# Designing a minibinder against fatty acid binding protein 6

A tryptophan, with its broad indole ring, is the landmark of our site on fatty acid binding protein 6 from Acanthomorphata. The site also takes in strands bearing threonines and a loop rich in leucine and lysine. All structures and outcomes here are model predictions, and none comes from an experiment.

Target sequence: MAFTGKYELESQENYEEFLEAIGLLKAKTDHKVVTEVVQDGNNFTWTQTIPNWTWSNSFTVGQECELATMTGAKFTAPVTMEGDKISIQFPQYHFTAEILEDKLVMNCITPGEKGVTLKRVSKRI

Starting binder, 81 residues: DRFDENFRNVRELMRQHDADDAYSIFSFELNFMRFYLNARGRRILRRFKRRLRRMEDASKEELLRYYDEASRRLARLLRAQ

Modelled complex:
Amino acid sequence: MAFTGKYELESQENYEEFLEAIGLLKAKTDHKVVTEVVQDGNNFTWTQTIPNWTWSNSFTVGQECELATMTGAKFTAPVTMEGDKISIQFPQYHFTAEILEDKLVMNCITPGEKGVTLKRVSKRI
Amino acid sequence: DRFDENFRNVRELMRQHDADDAYSIFSFELNFMRFYLNARGRRILRRFKRRLRRMEDASKEELLRYYDEASRRLARLLRAQ
Repeated sequence: MAFTGKYELESQENYEEFLEAIGLLKAKTDHKVVTEVVQDGNNFTWTQTIPNWTWSNSFTVGQECELATMTGAKFTAPVTMEGDKISIQFPQYHFTAEILEDKLVMNCITPGEKGVTLKRVSKRI
Repeated sequence: DRFDENFRNVRELMRQHDADDAYSIFSFELNFMRFYLNARGRRILRRFKRRLRRMEDASKEELLRYYDEASRRLARLLRAQ
């Protein structure tokens, strides 16, 4: 249950560069971001909300899961956890999430030498 | 058929948002599709991306019409490979 909670984004790095790298070219960037996680054992429901946009996935650590991108396109990937860090390979980037000092820390890493790493730190609310 | 649902879901998201968001959603979907197409399909995808870059000021209606054209072509490419 370490992840269960509601989090509000407090700082991030490379957000606009990351949006460009994944093709969200005219996306709005000045908004509140709330993440809600419900964890029951290995089962997760992960919901991100911004004004007028909700993105949610349910998945099980240790299994191949059907997941949706932020635009609703579905794909299948394994969801793993090493120690306390969740890892998921999205088609365009690698996602990780962990709790550090009671904050939700997420990284989205695009591939290649010139890859972009979006880092998000969200405070429990 | 497995991608037809994706194309419909993405179209609905475009419809629910303003033109700037719809443009971004469309651009994202083209980048997503790159990972599922063979080399021939990716060459055709690049043509769709080039056209979309010229549509930064297009209305949402124009974007949805072009999305319908692009998604139909991409669906055919996926079935053929």

Each mutant is compared with the parent sequence, the best design so far. All changes are in the binder, and target residues are always identified as such.

## 1. V10L, H17M, I25T, A80S

Problem: V10 in helix 1 touches target T71, loop residue H17 touches target W53, and I25 in helix 2 meets both. A80 in helix 4 has no lasting contact. What do V10L, H17M, I25T and A80S do together?

Solution: They are expected to hurt badly, and the model cannot place the binder reliably. Packing around target W53 and T71 may be disturbed, but no single change can be blamed.

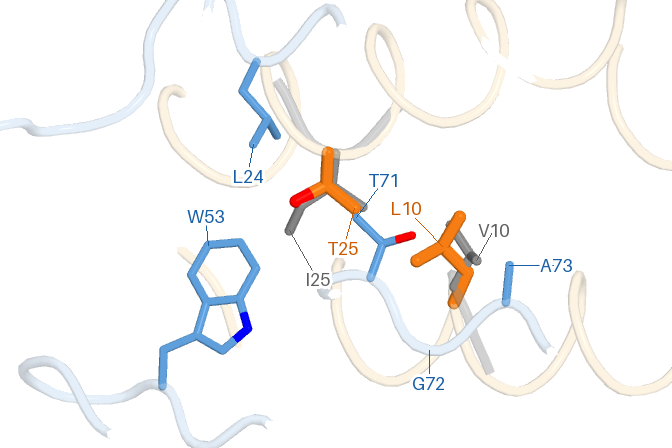
I25T and V10L overlaid on the parent's pose, with old side chains gray, new ones orange and target residues, including W53 and T71, blue. Each close-up shows one of several predicted models, with close polar atoms joined by dashes; the text goes by what most predictions agree on, which may be fewer bonds.

## 2. N9L, D20E, Y23L, E56R

Problem: N9 in helix 1 grazes target T71, G72 and K74. In helix 2, D20 forms a salt bridge with target K26, and Y23 lies against target L25 and K26. The backbone of loop residue E56 hydrogen-bonds to that lysine. What follows from N9L, D20E, Y23L and E56R?

Solution: The mutant is inferior by the score. E20 keeps the salt bridge, but L23 and R56 let go of target K26, and S24 loses its bond to target A27. A looser hold on this loop is a plausible cause.

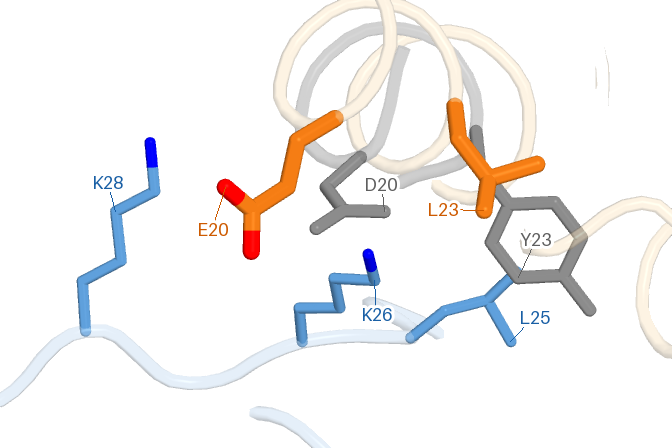
D20E and Y23L beside target L25, K26 and K28.

## 3. A75S

Problem: A75 in helix 4 makes no consistent contact. Does adding a hydroxyl through A75S matter?

Solution: The change is predicted to be neutral and is not kept. Serine also stays off the target, which probably explains why.

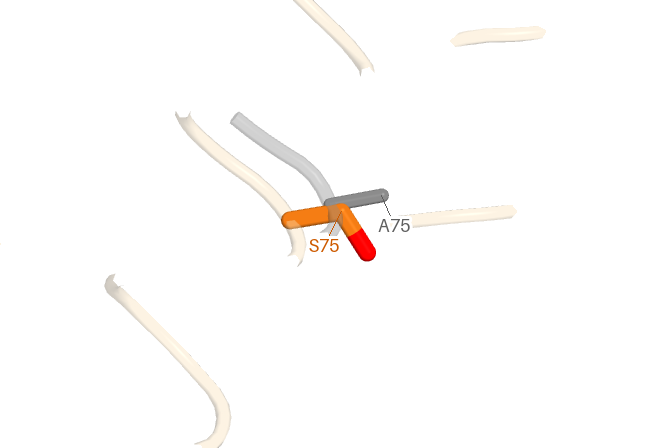
A75S, with no target residue near enough to draw.

## 4. F28D

Problem: F28 in helix 2 nestles among target I22, L24, T69 and T71, and its backbone bonds to that of target G23. How does F28D fare?

Solution: It is far less likely to bind, by the model, and no dependable pose emerges. Aspartate presumably sacrifices the ring's packing while pushing a charge against nonpolar groups.

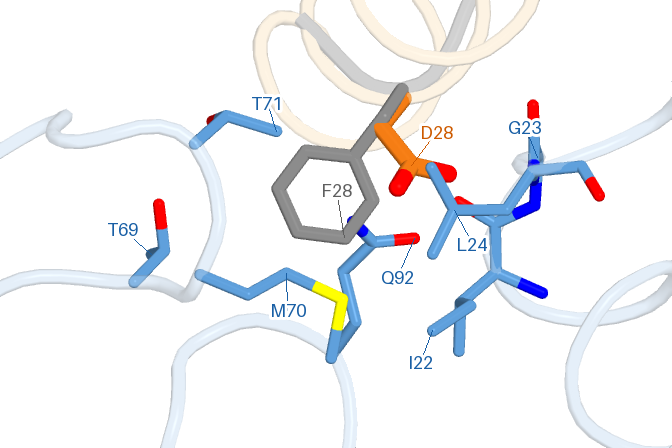
F28D overlaid on the parent's pose, among target I22, L24, T69 and T71.

## 5. N31G

Problem: N31 in helix 2 hydrogen-bonds to the backbone of target I22. What happens when N31G removes the side chain?

Solution: The mutant is about level by the score, so the parent sequence stays. G31 only brushes target Q92, suggesting that the bond is dispensable.

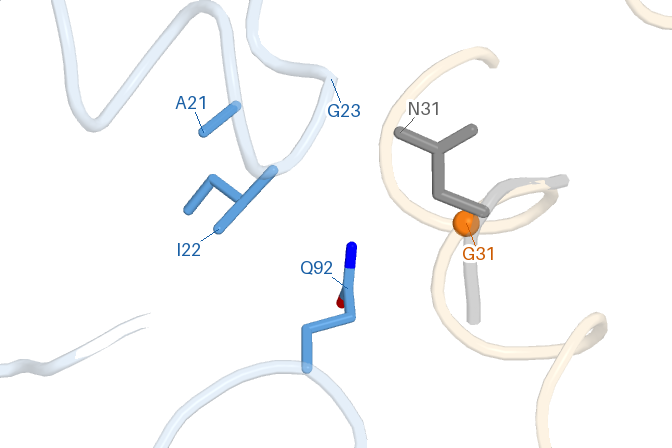
N31G near target I22 and Q92.

## 6. E5Y, N31Q

Problem: E5 in helix 1 pairs with the charge of target K74, while N31 bonds to target I22. What about E5Y with N31Q?

Solution: The pair is predicted to be deleterious. Both residues keep their partners but trade polar interactions for packing. Since glycine is tolerated at 31, the lost salt bridge is a reasonable suspect, although glutamine's bulk could also matter.

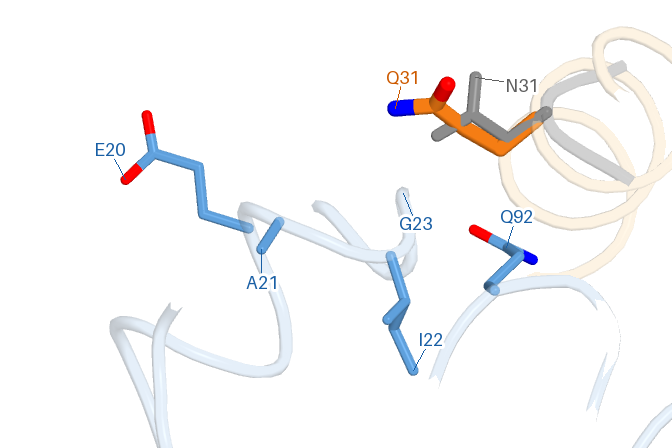
N31Q beside target A21, I22 and G23.

## 7. D57N

Problem: Loop residue D57 skims target K26. What does removing its charge with D57N do?

Solution: It is expected neither to help nor to hurt, and is set aside. N57 stays just as peripheral, so the charge probably contributes little.

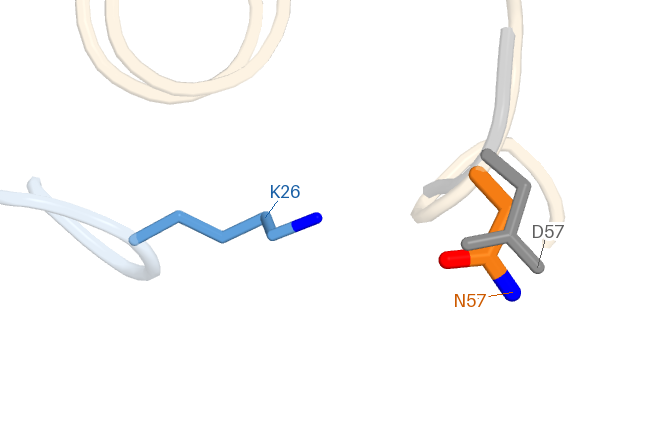
D57N near target K26.

## 8. D1G, N6Q, H17M, Y23F

Problem: N6 in helix 1 touches target A73 and K74, bonding to the latter's backbone. H17 meets target W53, Y23 meets target L25 and K26, and terminal D1 has no regular partner. How do D1G, N6Q, H17M and Y23F perform?

Solution: By the model, this mutant is less likely to bind. M17 and F23 preserve their contacts, but Q6 keeps only target A73, and I25 leaves target T71. Glutamine may be too long for the backbone bond, though its effect is not isolated.

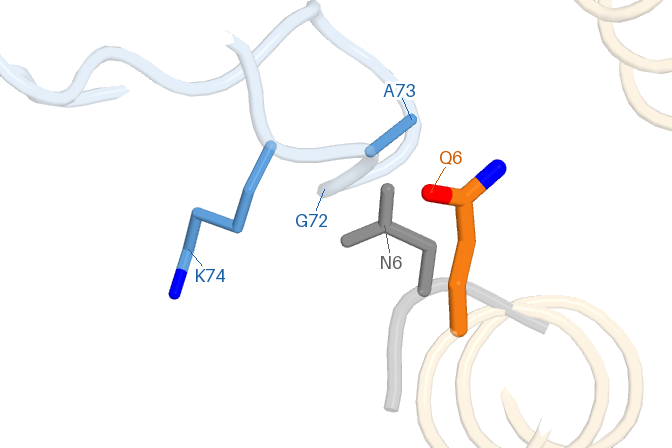
N6Q beside target G72, A73 and K74.

## 9. D18W, S24V

Problem: Loop residue D18 forms a salt bridge with target K28. S24 in helix 2 touches target L24 and bonds to the backbone of target L25, K26 and A27. What would you expect of D18W with S24V?

Solution: They are predicted to be strongly deleterious, leaving the binder's placement uncertain. Valine lacks serine's hydroxyl and tryptophan lacks aspartate's charge, so either loss could be responsible.

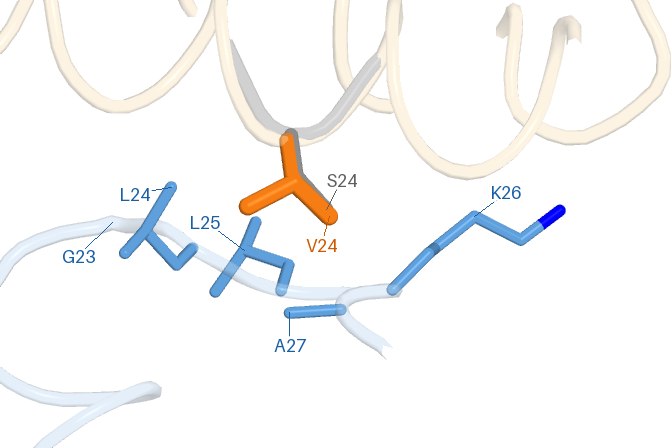
S24V overlaid on the parent's pose, beside target G23 through A27.

## 10. H17L, D21Y, S24M, F28T

Problem: H17 touches target W53, D21 in helix 2 pairs with target K28, S24 bonds to the target loop, and F28 rests on target I22, L24, T69 and T71. Where do H17L, D21Y, S24M and F28T lead?

Solution: The result is far inferior by the score, with no trustworthy pose. Removing a charge, a hydroxyl and the central ring probably undoes several attachments at once.

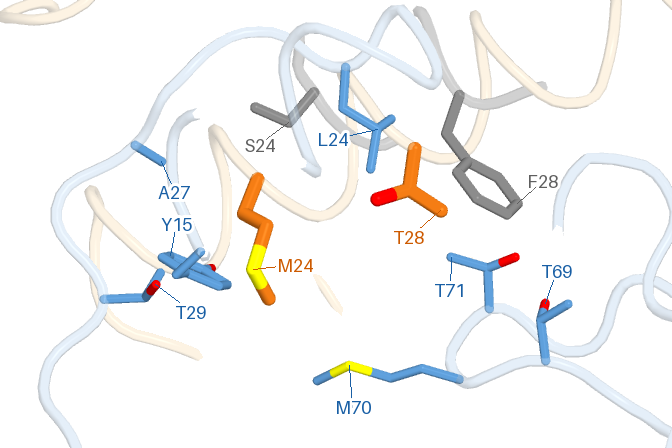
F28T and S24M with target L24, A27, T69 and T71.

## 11. F3H, Y36F

Problem: F3 in helix 1 has no stable contact, and Y36 in helix 2 just reaches target F75 and P91. What do F3H and Y36F bring?

Solution: They are expected to help, and this mutant becomes the parent sequence. F36 settles against target P91, while H3 remains unengaged. Binder R2 gains a salt bridge to target E66, packing with target F75 and a hydrogen bond to target T76. Shedding tyrosine's hydroxyl may suit the nonpolar proline, but either change could be responsible.

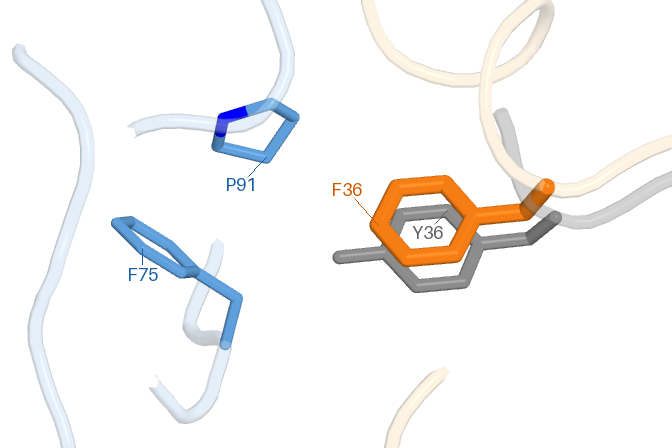
Y36F beside target F75 and P91.

## 12. N9R

Problem: In this parent sequence, N9 has no persistent target contact. What does N9R do?

Solution: The mutant is more likely to bind, by the model, and is carried forward. R9 lies along target G72 and K74, while R2 leaves target F75. Packing by the long side chain apparently outweighs having two positive charges close together.

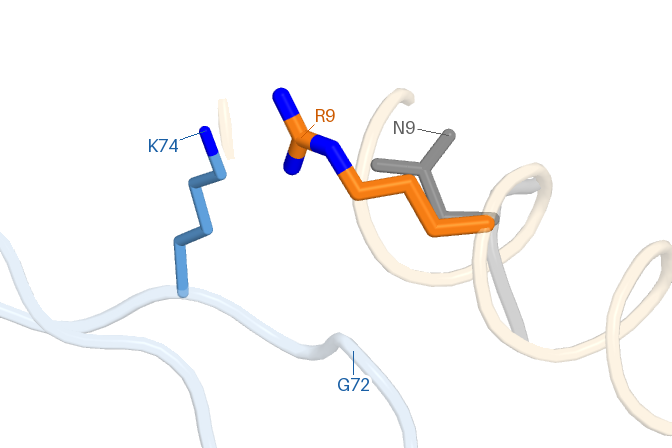
N9R beside target G72 and K74.

## 13. Q16R, I25A

Problem: Q16 in helix 1 has no regular partner, whereas I25 touches target W53 and T71. How do Q16R and I25A compare with the parent sequence?

Solution: Together they are predicted to be neutral and are not adopted. R16 stays free and A25 only grazes target T71. Binder H17, D21 and N31 gain contacts with target N52, W53 and A21, respectively, perhaps offsetting the lost packing.

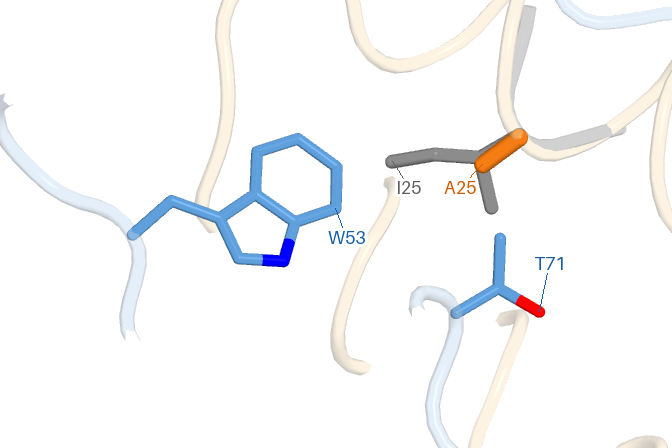
I25A near target W53 and T71.

## 14. N6G, L13I

Problem: N6 touches target A73 and bonds to the backbone of target K74. Farther along helix 1, L13 leans on target W53 and T71. What comes of N6G with L13I?

Solution: Binding becomes much less likely, by the model. G6 disengages, I13 makes only glancing contacts, and R2 and S24 lose hydrogen bonds. Glycine's flexibility and isoleucine's branching near the backbone could each unsettle this helix.

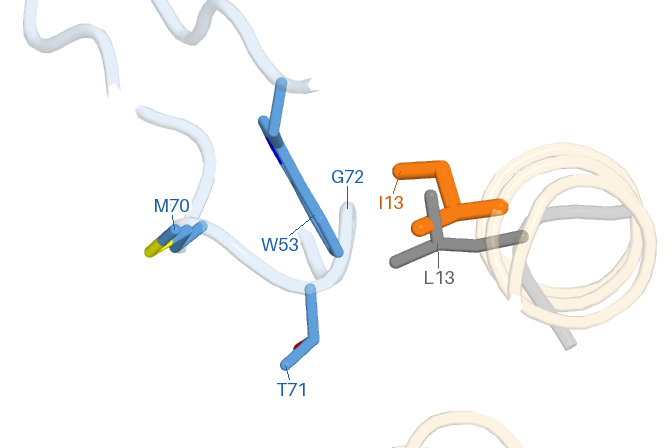
L13I near target W53, T71 and G72.

## 15. F28M

Problem: F28 still contacts target I22, L24, T69 and T71. What if F28M supplies a flexible, nonpolar side chain?

Solution: This is expected to hurt. M28 touches target I22, L24, M70 and T71 but misses target T69. Unlike aspartate, methionine preserves a pose, yet it probably fills the space less well than a flat ring.

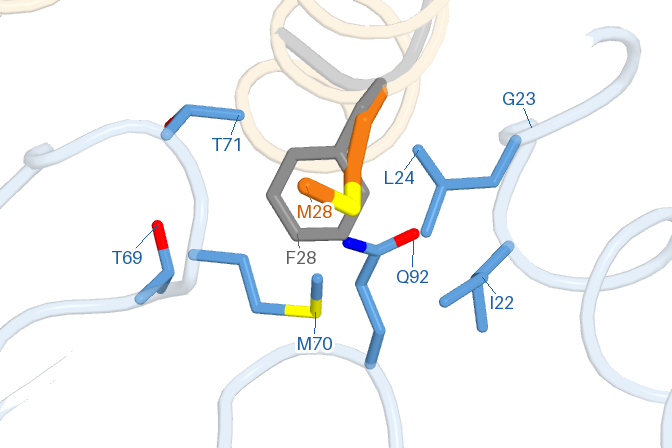
F28M among target I22, L24, T69, M70 and T71.

## 16. I25A

Problem: I25 spans target W53 and T71. What does I25A do alone?

Solution: By the score it roughly ties with the parent sequence, which stays. A25 scarcely reaches target T71, and D20, S24 and N31 lose contacts. New ones from H17, D21 and S27 to target N52, W53 and L25 appear to compensate.

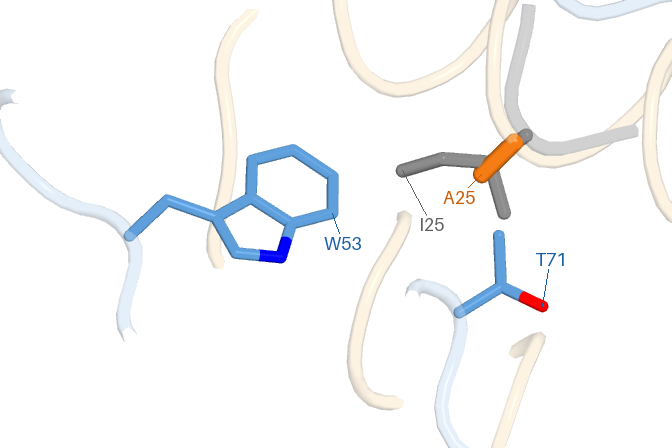
I25A with target W53 and T71.

## 17. F32V

Problem: F32 in helix 2 covers target T69, A73, F75 and P91. What is the effect of F32V?

Solution: The change is predicted to be deleterious. V32 reaches only target P91 and Q92, so valine seems too short to bridge the target's strand and loop.

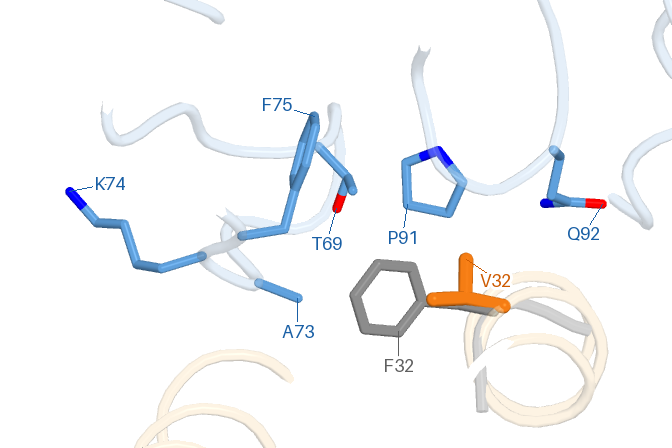
F32V near target T69, A73, F75, P91 and Q92.

## 18. I25A, E29H, I44V, A75S

Problem: I25 meets target W53 and T71, and E29 in helix 2 brushes target T71 and A73. Neither I44 in helix 3 nor A75 engages the target. How do I25A, E29H, I44V and A75S fare?

Solution: Superior by the score, this mutant becomes the parent sequence. A25 rests on target T71, H29 grazes target A73, and the H17, D21 and S27 contacts seen with I25A return. Because I25A and A75S each appear neutral alone, the gain may involve E29H, I44V or the combination. The contacts do not explain it.

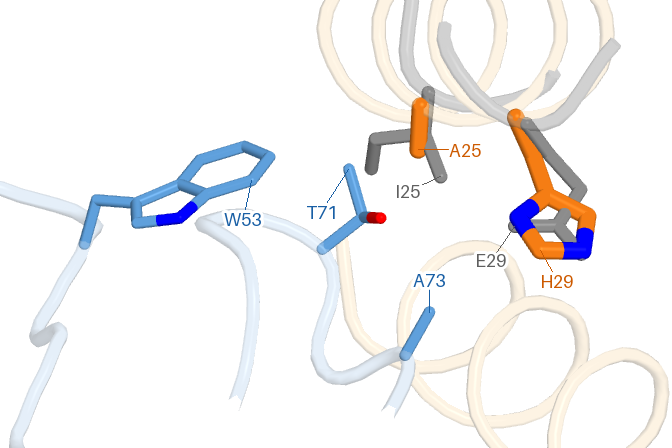
I25A and E29H near target W53, T71 and A73.

## 19. N6R

Problem: N6 retains its contact with target A73 and its bond to the backbone of target K74. What does N6R do?

Solution: It is expected to hurt greatly. R6 finds no lasting partner, S27 loses its bond to target L25, and F28 leaves target Q92. As with glutamine and glycine, the backbone bond disappears, suggesting that this spot needs asparagine's short amide.

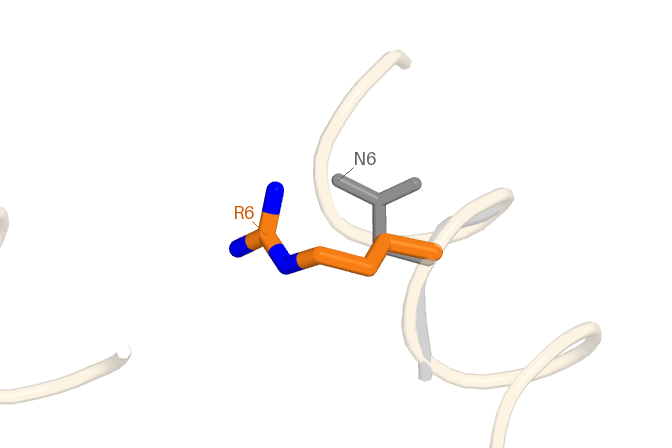
N6R, with the old binder overlaid on the new pose and no target residue near enough to draw.

## What the target wants

Mutant 18 is the best design, far superior to the start by the score, and its interface is modelled with confidence. It carries F3H, N9R, I25A, E29H, Y36F, I44V and A75S.

Final sequence: DRHDENFRRVRELMRQHDADDAYSAFSFHLNFMRFFLNARGRRVLRRFKRRLRRMEDASKEELLRYYDEASRRLSRLLRAQ

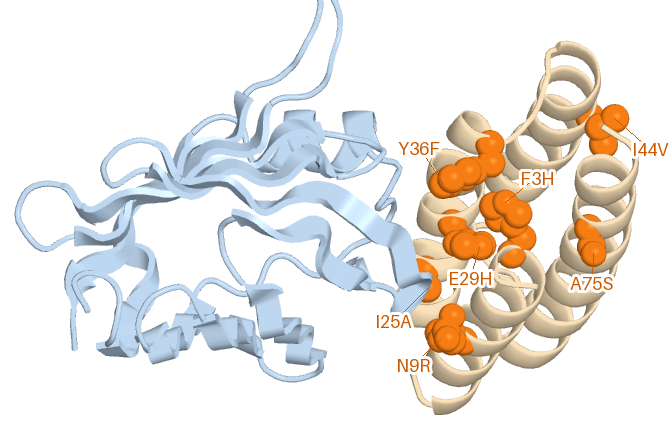
The final complex, with the target pale blue, the binder pale orange and side chains that differ from the start as orange spheres.

The predictions favor aromatic rings at binder positions 28 and 32, covering target I22, L24, T69, A73 and P91. They also favor short polar side chains facing the target's backbone: asparagine at 6 and, on evidence from combined changes, serine at 24. Arginine is favored at 9, as is the pair H3 and F36.

Around target W53 and T71, the best design keeps binder V10, L13 and H17, while position 25 accepts isoleucine or alanine. Binder D18, D20 and D21 complement target K26 and K28, although none is tested alone. Position 31 tolerates glycine, and the mild changes at 57 and 75 matter little by themselves.

The predictions argue most firmly against aspartate at 28 and arginine at 6. They also discourage trading either central ring for a nonaromatic side chain, or giving up the hydroxyl at 24.